A lysine, with acidic side chains and a leucine for neighbours, stands out among the loops that form this site on a pentapeptide repeat-containing protein from Pseudomonadota. The binder is a helical minibinder of 83 residues. Every structure and every effect on binding described here is a computational prediction, not a measurement.

Target sequence: MTQHTIEPLTGRDVDRNVMQALIEQAAGTPLSFQDCDFQNADFSRLDLRGFQFIACAIADASFQGANLADSQWLRCRGGQASFASADASDAVFQNCDLNNANWRRARLASARFQGCKLTGSDFDGIAYLGWSLEECLLVGALLRGVSFRKSDIVQLDFSDADLSGSDFRDTVFQGGSLRNATLKNVRFEGADLREVDLSGIDLTAAARLAGATISKTQAAALLAELRISVV

Starting binder: DDDREFRAMLEWFFEWVRRGGGDELRRYLEIPRRFDRRGRWDVRSDIRDFLYYLFRRRLGGDPDKDVFDAFFEVVFEVVLLLL

In silico complex, binder last:
């Protein structure tokens, strides 16, 4: 049960066999990697709890079903990486490029995403109690049925995202965008939307803004999309 | 088959360009610069990931990765001319 500060393994090419050998050598101690290349590798179902990945290339890598609880990811580049069914509870992703990543059925309880690119990422079926996102690019992301109720929405760009069935009641949007987002069955009662870009939303969704707060400028822009002049 | 999928990607790409895809791409690329203020902006990767996202959206599923990568190699220089 010794806790050690582990020096990062630096500049390594790591595939599954290398990773398994490293895990065995570490005897239960979490590993740290810096500037390592994990691209295209299969890390599915591995126990990677508490592992740290700094400036690592993880594009097309699979962490499907892996245990990533308490893991830390800083400045990683991981387009099309798979985290499907992974346990990423309490994981931290900071300044990562995770575009087109697969998060289907992942456990993201208390996970944190800060400053991440998540364009086209698929979040269907996640467990997300207590998770947080801040300053993230979520263009075209699939976030159906997710509740953000009572949270501050800080600089989240949901342009073109599928937010069908999501719950934004009692939220405060601090910047960001809902431009062209799919808002079917989305709840906004009590939401403060004054700082978010609402352009291009389906105008039948305007009735779904009941109980929300928008600015006069936003109201005029929405009416202009109906070809109604506001002077 | 891979050749048919590749040709279909090219056909869709040039139609997308004709319909104003350059403007859509330029708007999208404005966003990633904000996230790179503490790191290095990699425009090639951002373009690749955006085109991949568009094809995935069109197909309702993942495109074949090797076919897409071959497609991207062919069109990347054309995309730069749009910018």
């Amino acid at each position: 049960m010794t806790q050690h500060t582990i020096e990062p393994l630096t500049g390594r090419d790591v595939d599954r066999n290398v990773m398994q050998a490293l895990i065995e050598q570490a005897a239960g101690t979490p590993l740290s990697f810096q500037d390592c290349d994990f691209q295209n590798a299969d890390f599915s179902r591995l126990d990677l709890r508490g592992f740290q990945f700094i400036a690592c290339a993880i594009a097309d890598a699979s962490f499907q079903g892996a245990n990533l609880a308490d893991s830390q990811w800083l400045r990683c580049r991981g387009g099309q990486a798979s985290f499907a069914s992974a346990d990423a509870s309490d994981a931290v992703f900071q300044n990562c490029d995770l575009n087109n990543a697969n998060w289907r059925r992942a456990r993201l309880a208390s996970a944190r995403f800060q400053g991440c690119k998540l364009t086209g990422s698929d979040f269907d079926g996640i467990a997300y109690l207590g998770w947080s996102l801040e300053e993230c690019l979520l263009v075209g992301a699939l976030l159906r049925g997710v509740s953000f109720r009572k949270s501050d929405i800080v600089q989240l760009d949901f342009s073109d995202a599928d937010l069908s069935g999501s719950d934004f009641r009692d939220t405060v949007f601090q910047g960001g965008s809902l431009r062209n987002a799919t808002l079917k069955n989305v709840r906004f009662e009590g939401a403060d939307l004054r700082e978010v870009d609402l352009s291009g939303i389906d105008l039948t969704a305007a009735a779904r803004l009941a109980g929300a707060t928008i600015s006069k400028t936003q109201a005029a822009a929405l009416l202009a999309e109906l070809r109604i002049s506001v002077v | 088959d891979d050749d048919r999928e590749f040709r279909a990607m090219l056909e869709w790409f040039f139609e997308w360009v004709r319909r104003g895809g350059g403007d859509e791409l330029r708007r999208y690329l404005e966003i990633p610069r904000r996230f790179d203020r503490r790191g290095r902006w990699d425009v090639r990767s951002d373009i690749r990931d955006f085109l991949y996202y568009l094809f995935r959206r069109r197909l309702g599923g993942d495109p074949d990765k090797d076919v897409f990568d071959a497609f991207f190699e062919v069109v990347f220089e054309v995309v730069l001319l749009l910018l």

That lysine is the target's K117, which forms salt bridges with the binder's D36 and D46. The binder's second helix lies over target L137, and its third runs past target Q80, N99, N100 and T119. Each mutant is compared with the parent sequence, meaning the best design so far. Mutations always refer to the binder.

With F35M, D46A and K65R, the binder appears in the model to bind far less tightly. In the parent sequence, F35 rests on target E135 and L137, D46 pairs with K117, and K65 touches D60. The mutant has no reliable placement on the target. Losing the ring or the salt bridge could be responsible, but the mutations cannot be separated.

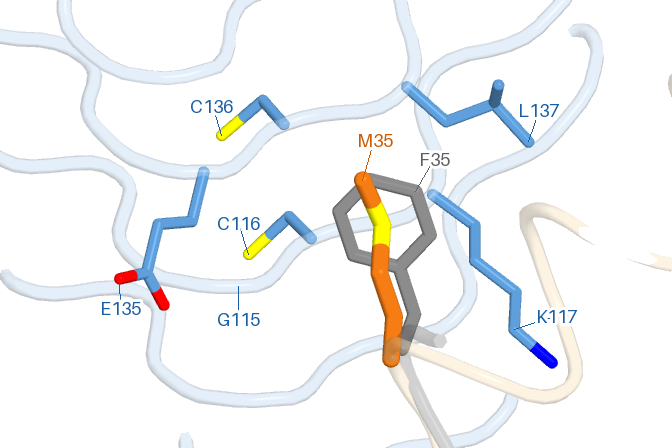
F35M beside target K117, E135 and L137, with the old side chain gray, the new one orange and target residues blue. Only one of the repeated predictions is pictured each time, with dashes for its possible hydrogen bonds; only those that persist from model to model count as bonds in the text.

The next mutant carries R48Q, Y53Q and R56G. Predicted outcome: a large loss of affinity. Originally, R48 hydrogen-bonds to target Q80, Y53 covers T119, G120 and G140, and R56 bonds to the backbone of N100 and G120. No dependable complex emerges, perhaps because the third helix gives up several supports at once.

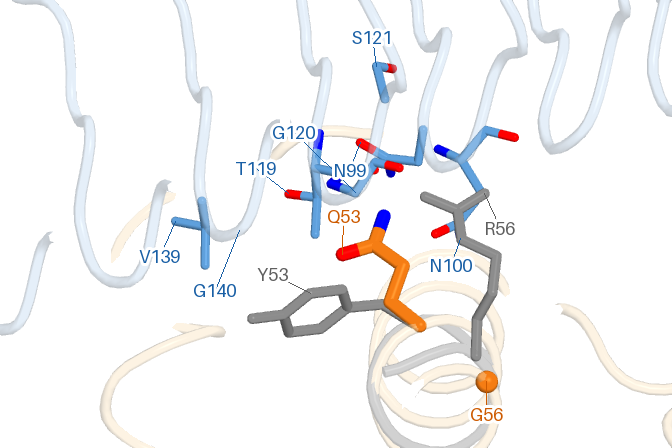
Y53Q and R56G, overlaid on the parent pose, near target N100, T119, G120 and G140.

The computed outcome of L54M for engagement of the target is a large loss. L54 has no lasting contact with the target, yet the methionine mutant finds no convincing pose. Contacts do not explain this, though the binder's own packing may be disturbed.

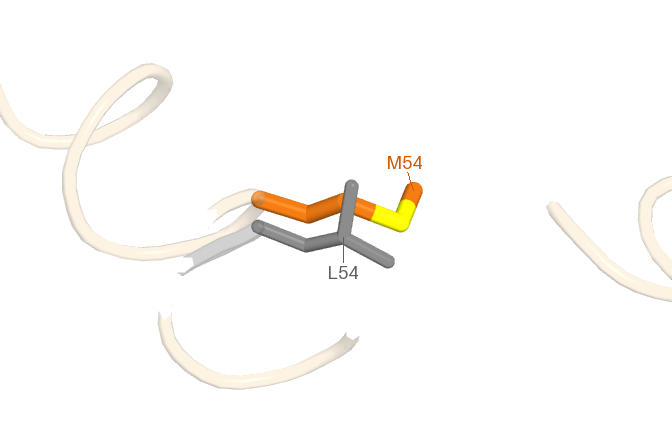
L54M, with no target residue close enough to be drawn.

With Y53R, the binder is predicted to bind much less tightly. The tyrosine lies against target T119, G120 and G140, while the arginine mutant cannot be placed with confidence. A long, positively charged side chain may fit poorly on this uncharged patch.

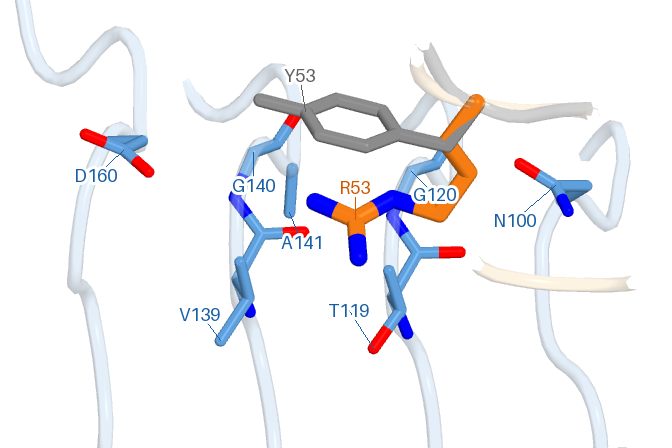
Y53R, overlaid on the parent pose, near target T119, G120 and G140.

R27Q, I31Q and F35Y come as a set. Predicted outcome: a steep fall in affinity. In the parent sequence, R27 sits near the like charge of target R179, I31 touches L137 and D157, and F35 touches E135 and L137. The mutant's position is uncertain. Both residues on L137 become more polar, which may matter, but no mutation is isolated.

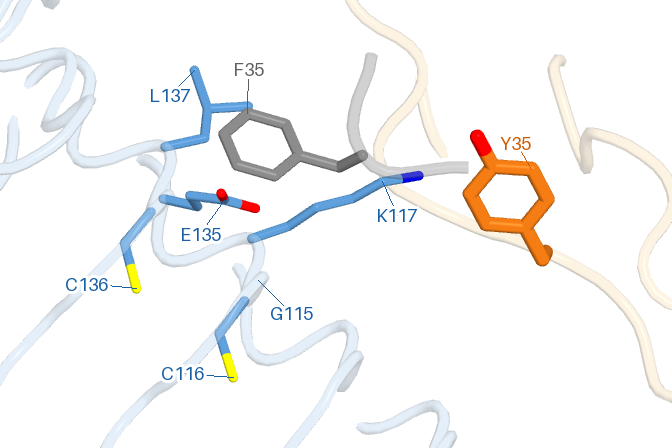
F35Y, overlaid on the parent pose, near target K117, E135 and L137.

For F35V, R48T and K65Y together, the modelled outcome is a large loss of engagement. Valine and threonine are probably too short to reproduce F35's packing on target E135 and L137 and R48's hydrogen bond to Q80. The lysine touching D60 is also replaced, and no reliable pose results. Each mutant replacing F35 fares badly, although each carries other mutations.

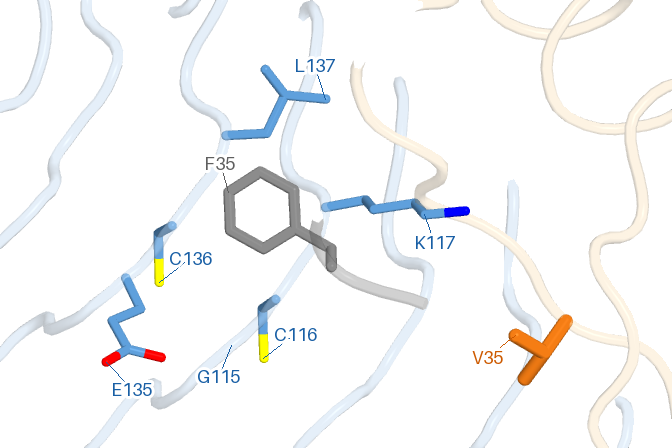
F35V, overlaid on the parent pose, near target K117, E135 and L137.

With R27F, the computed binding is far weaker. Removing a positive charge beside target R179 might be expected to relieve repulsion, but the mutant has no trustworthy pose. The contacts offer no explanation.

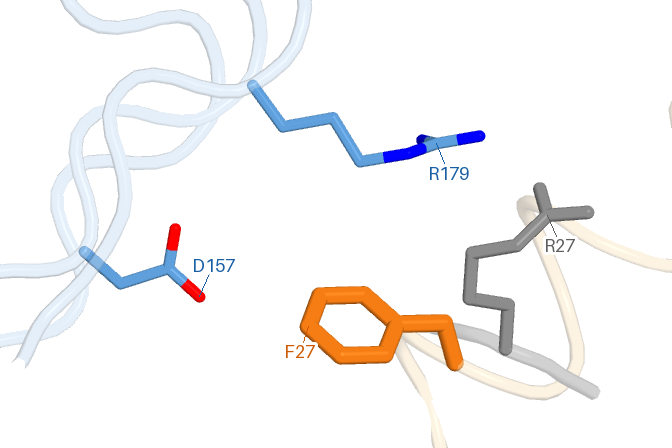
R27F near target D157 and R179.

Another mutant carries F50Y alone. Predicted outcome: a gain of affinity. Neither ring holds a steady contact with the target, and the new contact lies elsewhere, between binder R38 and target R75. The added hydroxyl may therefore act indirectly, through how the binder sits. This mutant becomes the parent sequence.

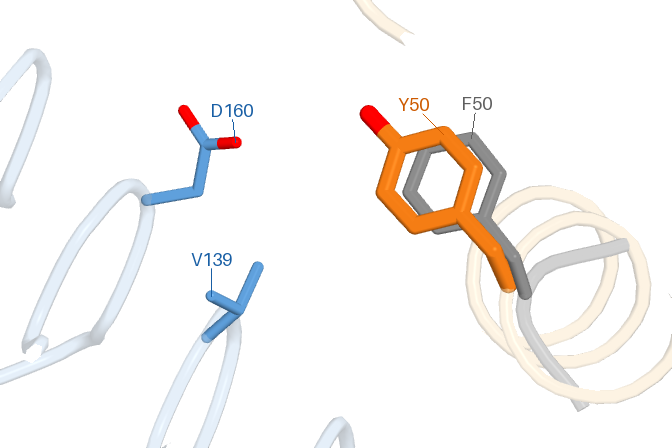
F50Y near target V139 and D160.

The predicted outcome of I31R for engagement is an improvement. The isoleucine packs on target L137. Arginine keeps that contact and adds a salt bridge to D157, probably because its hydrocarbon stem can cover the leucine while its charged tip reaches the carboxylate. Binder F35 also meets target C116, and binder R37 trades a salt bridge with E135 for contact with N95, while R27 leaves R179. I31R joins the parent sequence.

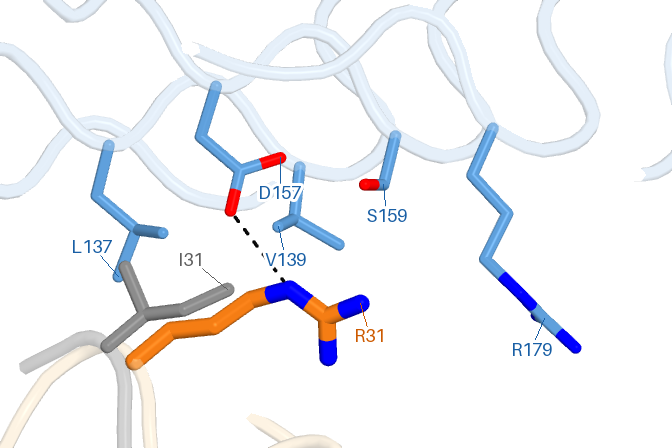
I31R near target L137, D157 and R179.

With S45R, the binder appears in the model to bind about as tightly. Serine has no stable contact, and arginine only grazes target A59 and D97. Binder D46 gains a hydrogen bond to N99, but the F35 contact with C116 and the R37 contact with N95 disappear, so the changes may cancel. The parent sequence is unchanged.

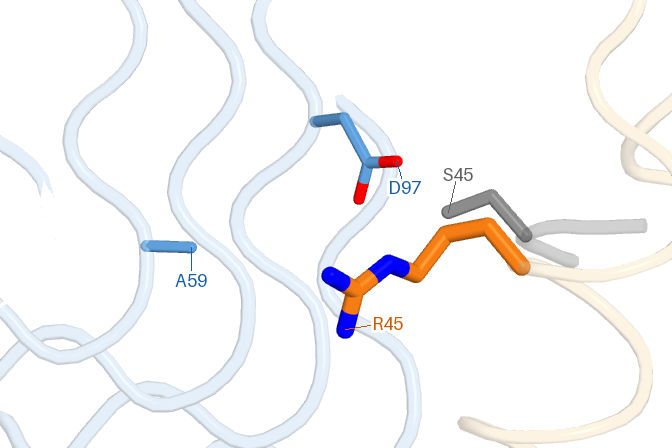
S45R near target A59 and D97.

S45R returns alongside P32A and Y53A. Predicted outcome: a gain of affinity. P32 packs on target K117 and L137, which A32 merely brushes. R45 skims G79 and D97, and A53 keeps only T119 from the tyrosine's patch. Elsewhere, binder E24 pairs with target R179, D46 bonds to N99, and Y50 settles on V139. Contacts from R31 to L137 and K65 to D60 are lost, as is a hydrogen bond from R56 to N100.

Smaller side chains may let the helices reseat, and alanine generally suits a helix better than proline. Since S45R alone changes little, the alanines probably contribute, but neither can be credited individually. All three mutations enter the parent sequence.

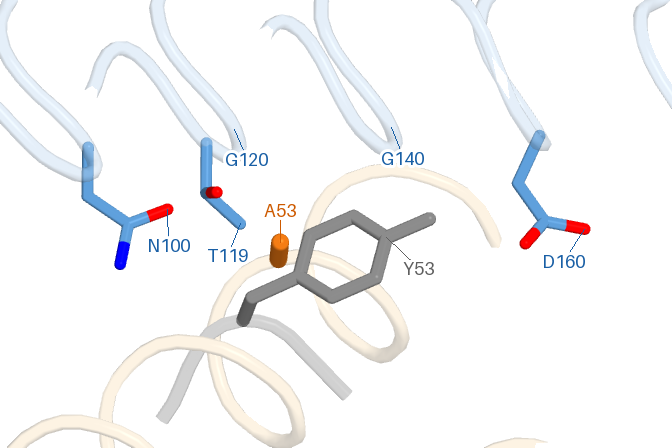
Y53A near target T119, G120 and G140.

The computed outcome of Y52F for engagement is essentially no change. Phenylalanine loses the hydrogen bond to target Q80 but still lies on Q80 and N100, suggesting that the hydroxyl is dispensable. Binder D62 loses its salt bridge to target R104, while R56 moves away from that like charge. Y52 stays.

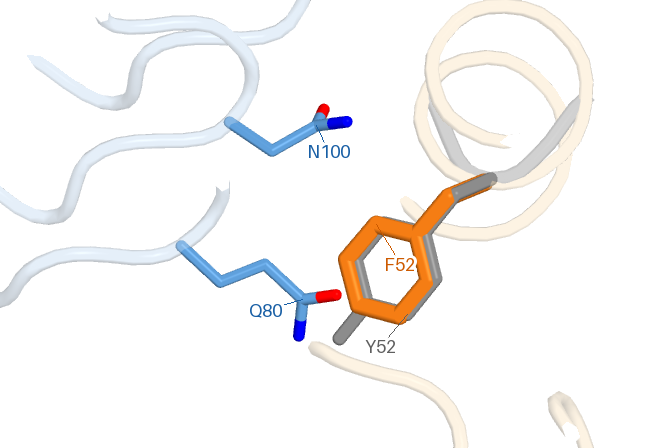
Y52F near target Q80 and N100.

With A53F, the binder is expected to bind about as tightly as the parent sequence. The ring extends the contact from target T119 to G120 and G140, and binder R57 and K65 gain salt bridges to D160 and D60. However, the links from E24 to R179 and D46 to N99 are lost, along with R31's packing on D157. The extra coverage seems to be offset, and A53 stays.

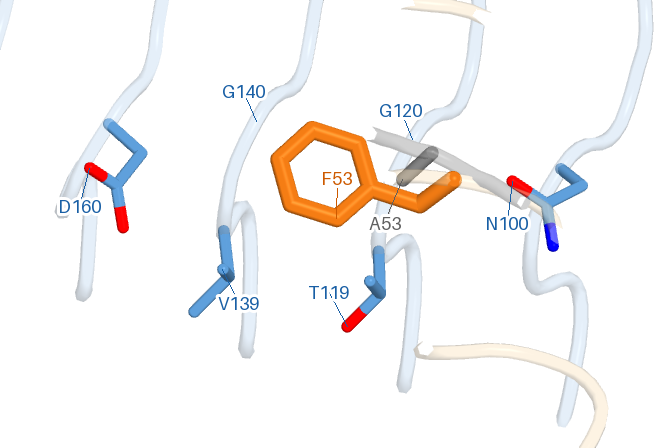
A53F near target T119, G120 and G140.

A53T puts a small polar residue at the same position. Predicted outcome: little change in affinity. Threonine adds contact with target G120 and G140 and a hydrogen bond to N100. Binder R57 loses its hydrogen bond to T182, and R56 moves away from R104. Filling this space again brings no apparent benefit, and the parent sequence keeps alanine.

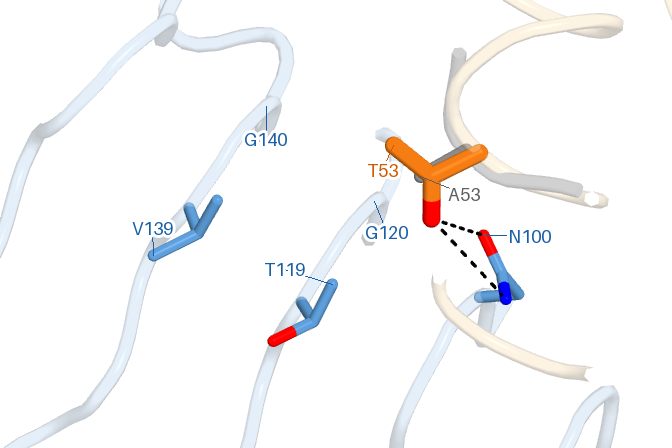
A53T near target N100, T119, G120 and G140.

For R37W, the modelled engagement is about the same. This loop arginine touches target N95. Tryptophan does too, adding a hydrogen bond to its backbone and packing on R75. Binder R56 meanwhile loses its bond to the N100 backbone, which may offset the gain. R37 is retained.

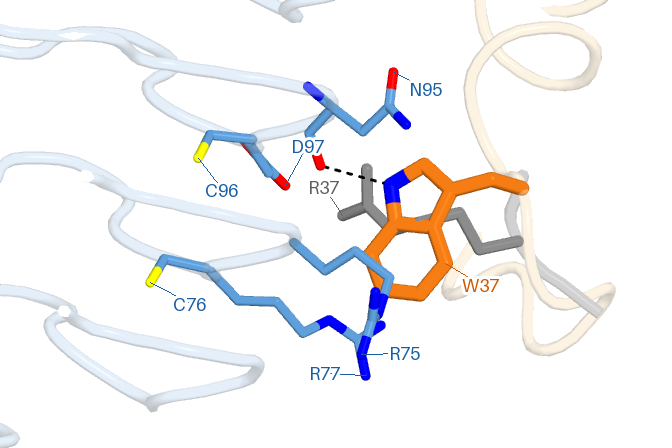
R37W near target R75 and N95.

With R31Y, R37L and R56E, the binder is predicted to bind far less tightly, and no dependable pose remains. Tyrosine cannot replace R31's salt bridge to target D157, and leucine replaces the arginine on N95. Glutamate might complement target R104, but cannot donate hydrogen bonds to the backbone of N100 and G120 as R56 does. The blame cannot be divided, and the parent sequence stands.

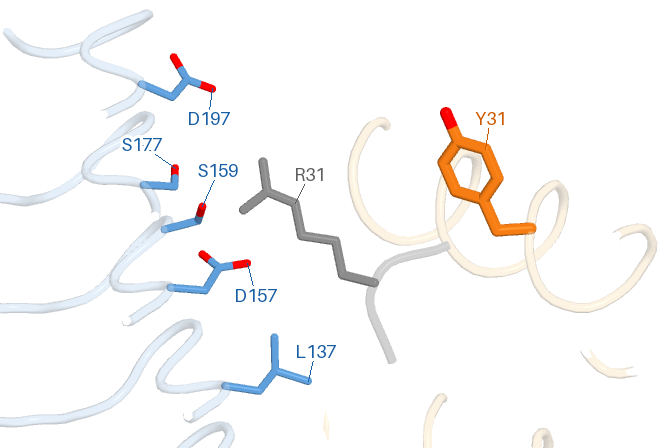
R31Y, overlaid on the parent pose, near target L137 and D157.

The best design carries I31R, P32A, S45R, F50Y and Y53A. Its modelled interface is confident, and it is predicted to bind far better than the starting binder.

Final binder: DDDREFRAMLEWFFEWVRRGGGDELRRYLERARRFDRRGRWDVRRDIRDYLYALFRRRLGGDPDKDVFDAFFEVVFEVVLLLL

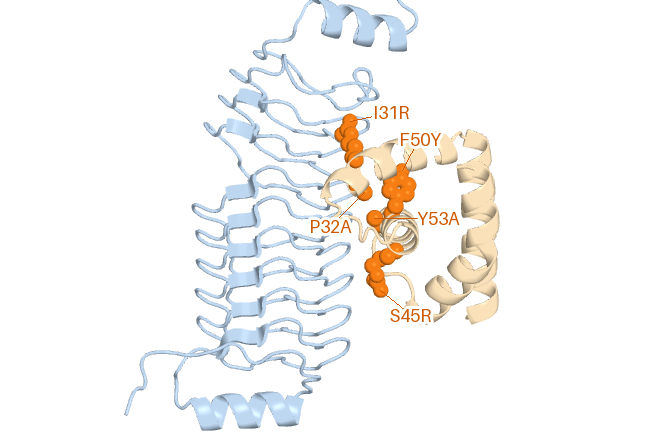
The final complex, with the target pale blue, the binder pale orange and side chains that differ from the start as orange spheres.

Against this target, the predictions favor aromatic packing framed by complementary charges. Binder F35 covers target G115 to K117 and E135 to L137, while Y28 and Y50 meet V139. Arginine at 31 pairs with target D157, and acidic residues at 24, 46 and 62 pair with R179, K117 and R104. Along the third helix, R48, D49 and R56 supply hydrogen bonds around target Q80, N99 and N100, and R57 reaches D160 and T182. Several of these roles rest only on modelled contacts or combined mutations.

Position 52 accepts tyrosine or phenylalanine, and position 37 arginine or tryptophan. At 53, uncharged alanine, threonine and phenylalanine perform alike, the alanine having arrived together with A32 and R45. The predictions argue against arginine at 53, phenylalanine at 27 and methionine at 54, each tried only in the starting binder, and suggest caution in replacing F35, R48 or R56. Extra contact at one position is not enough when it costs interactions elsewhere.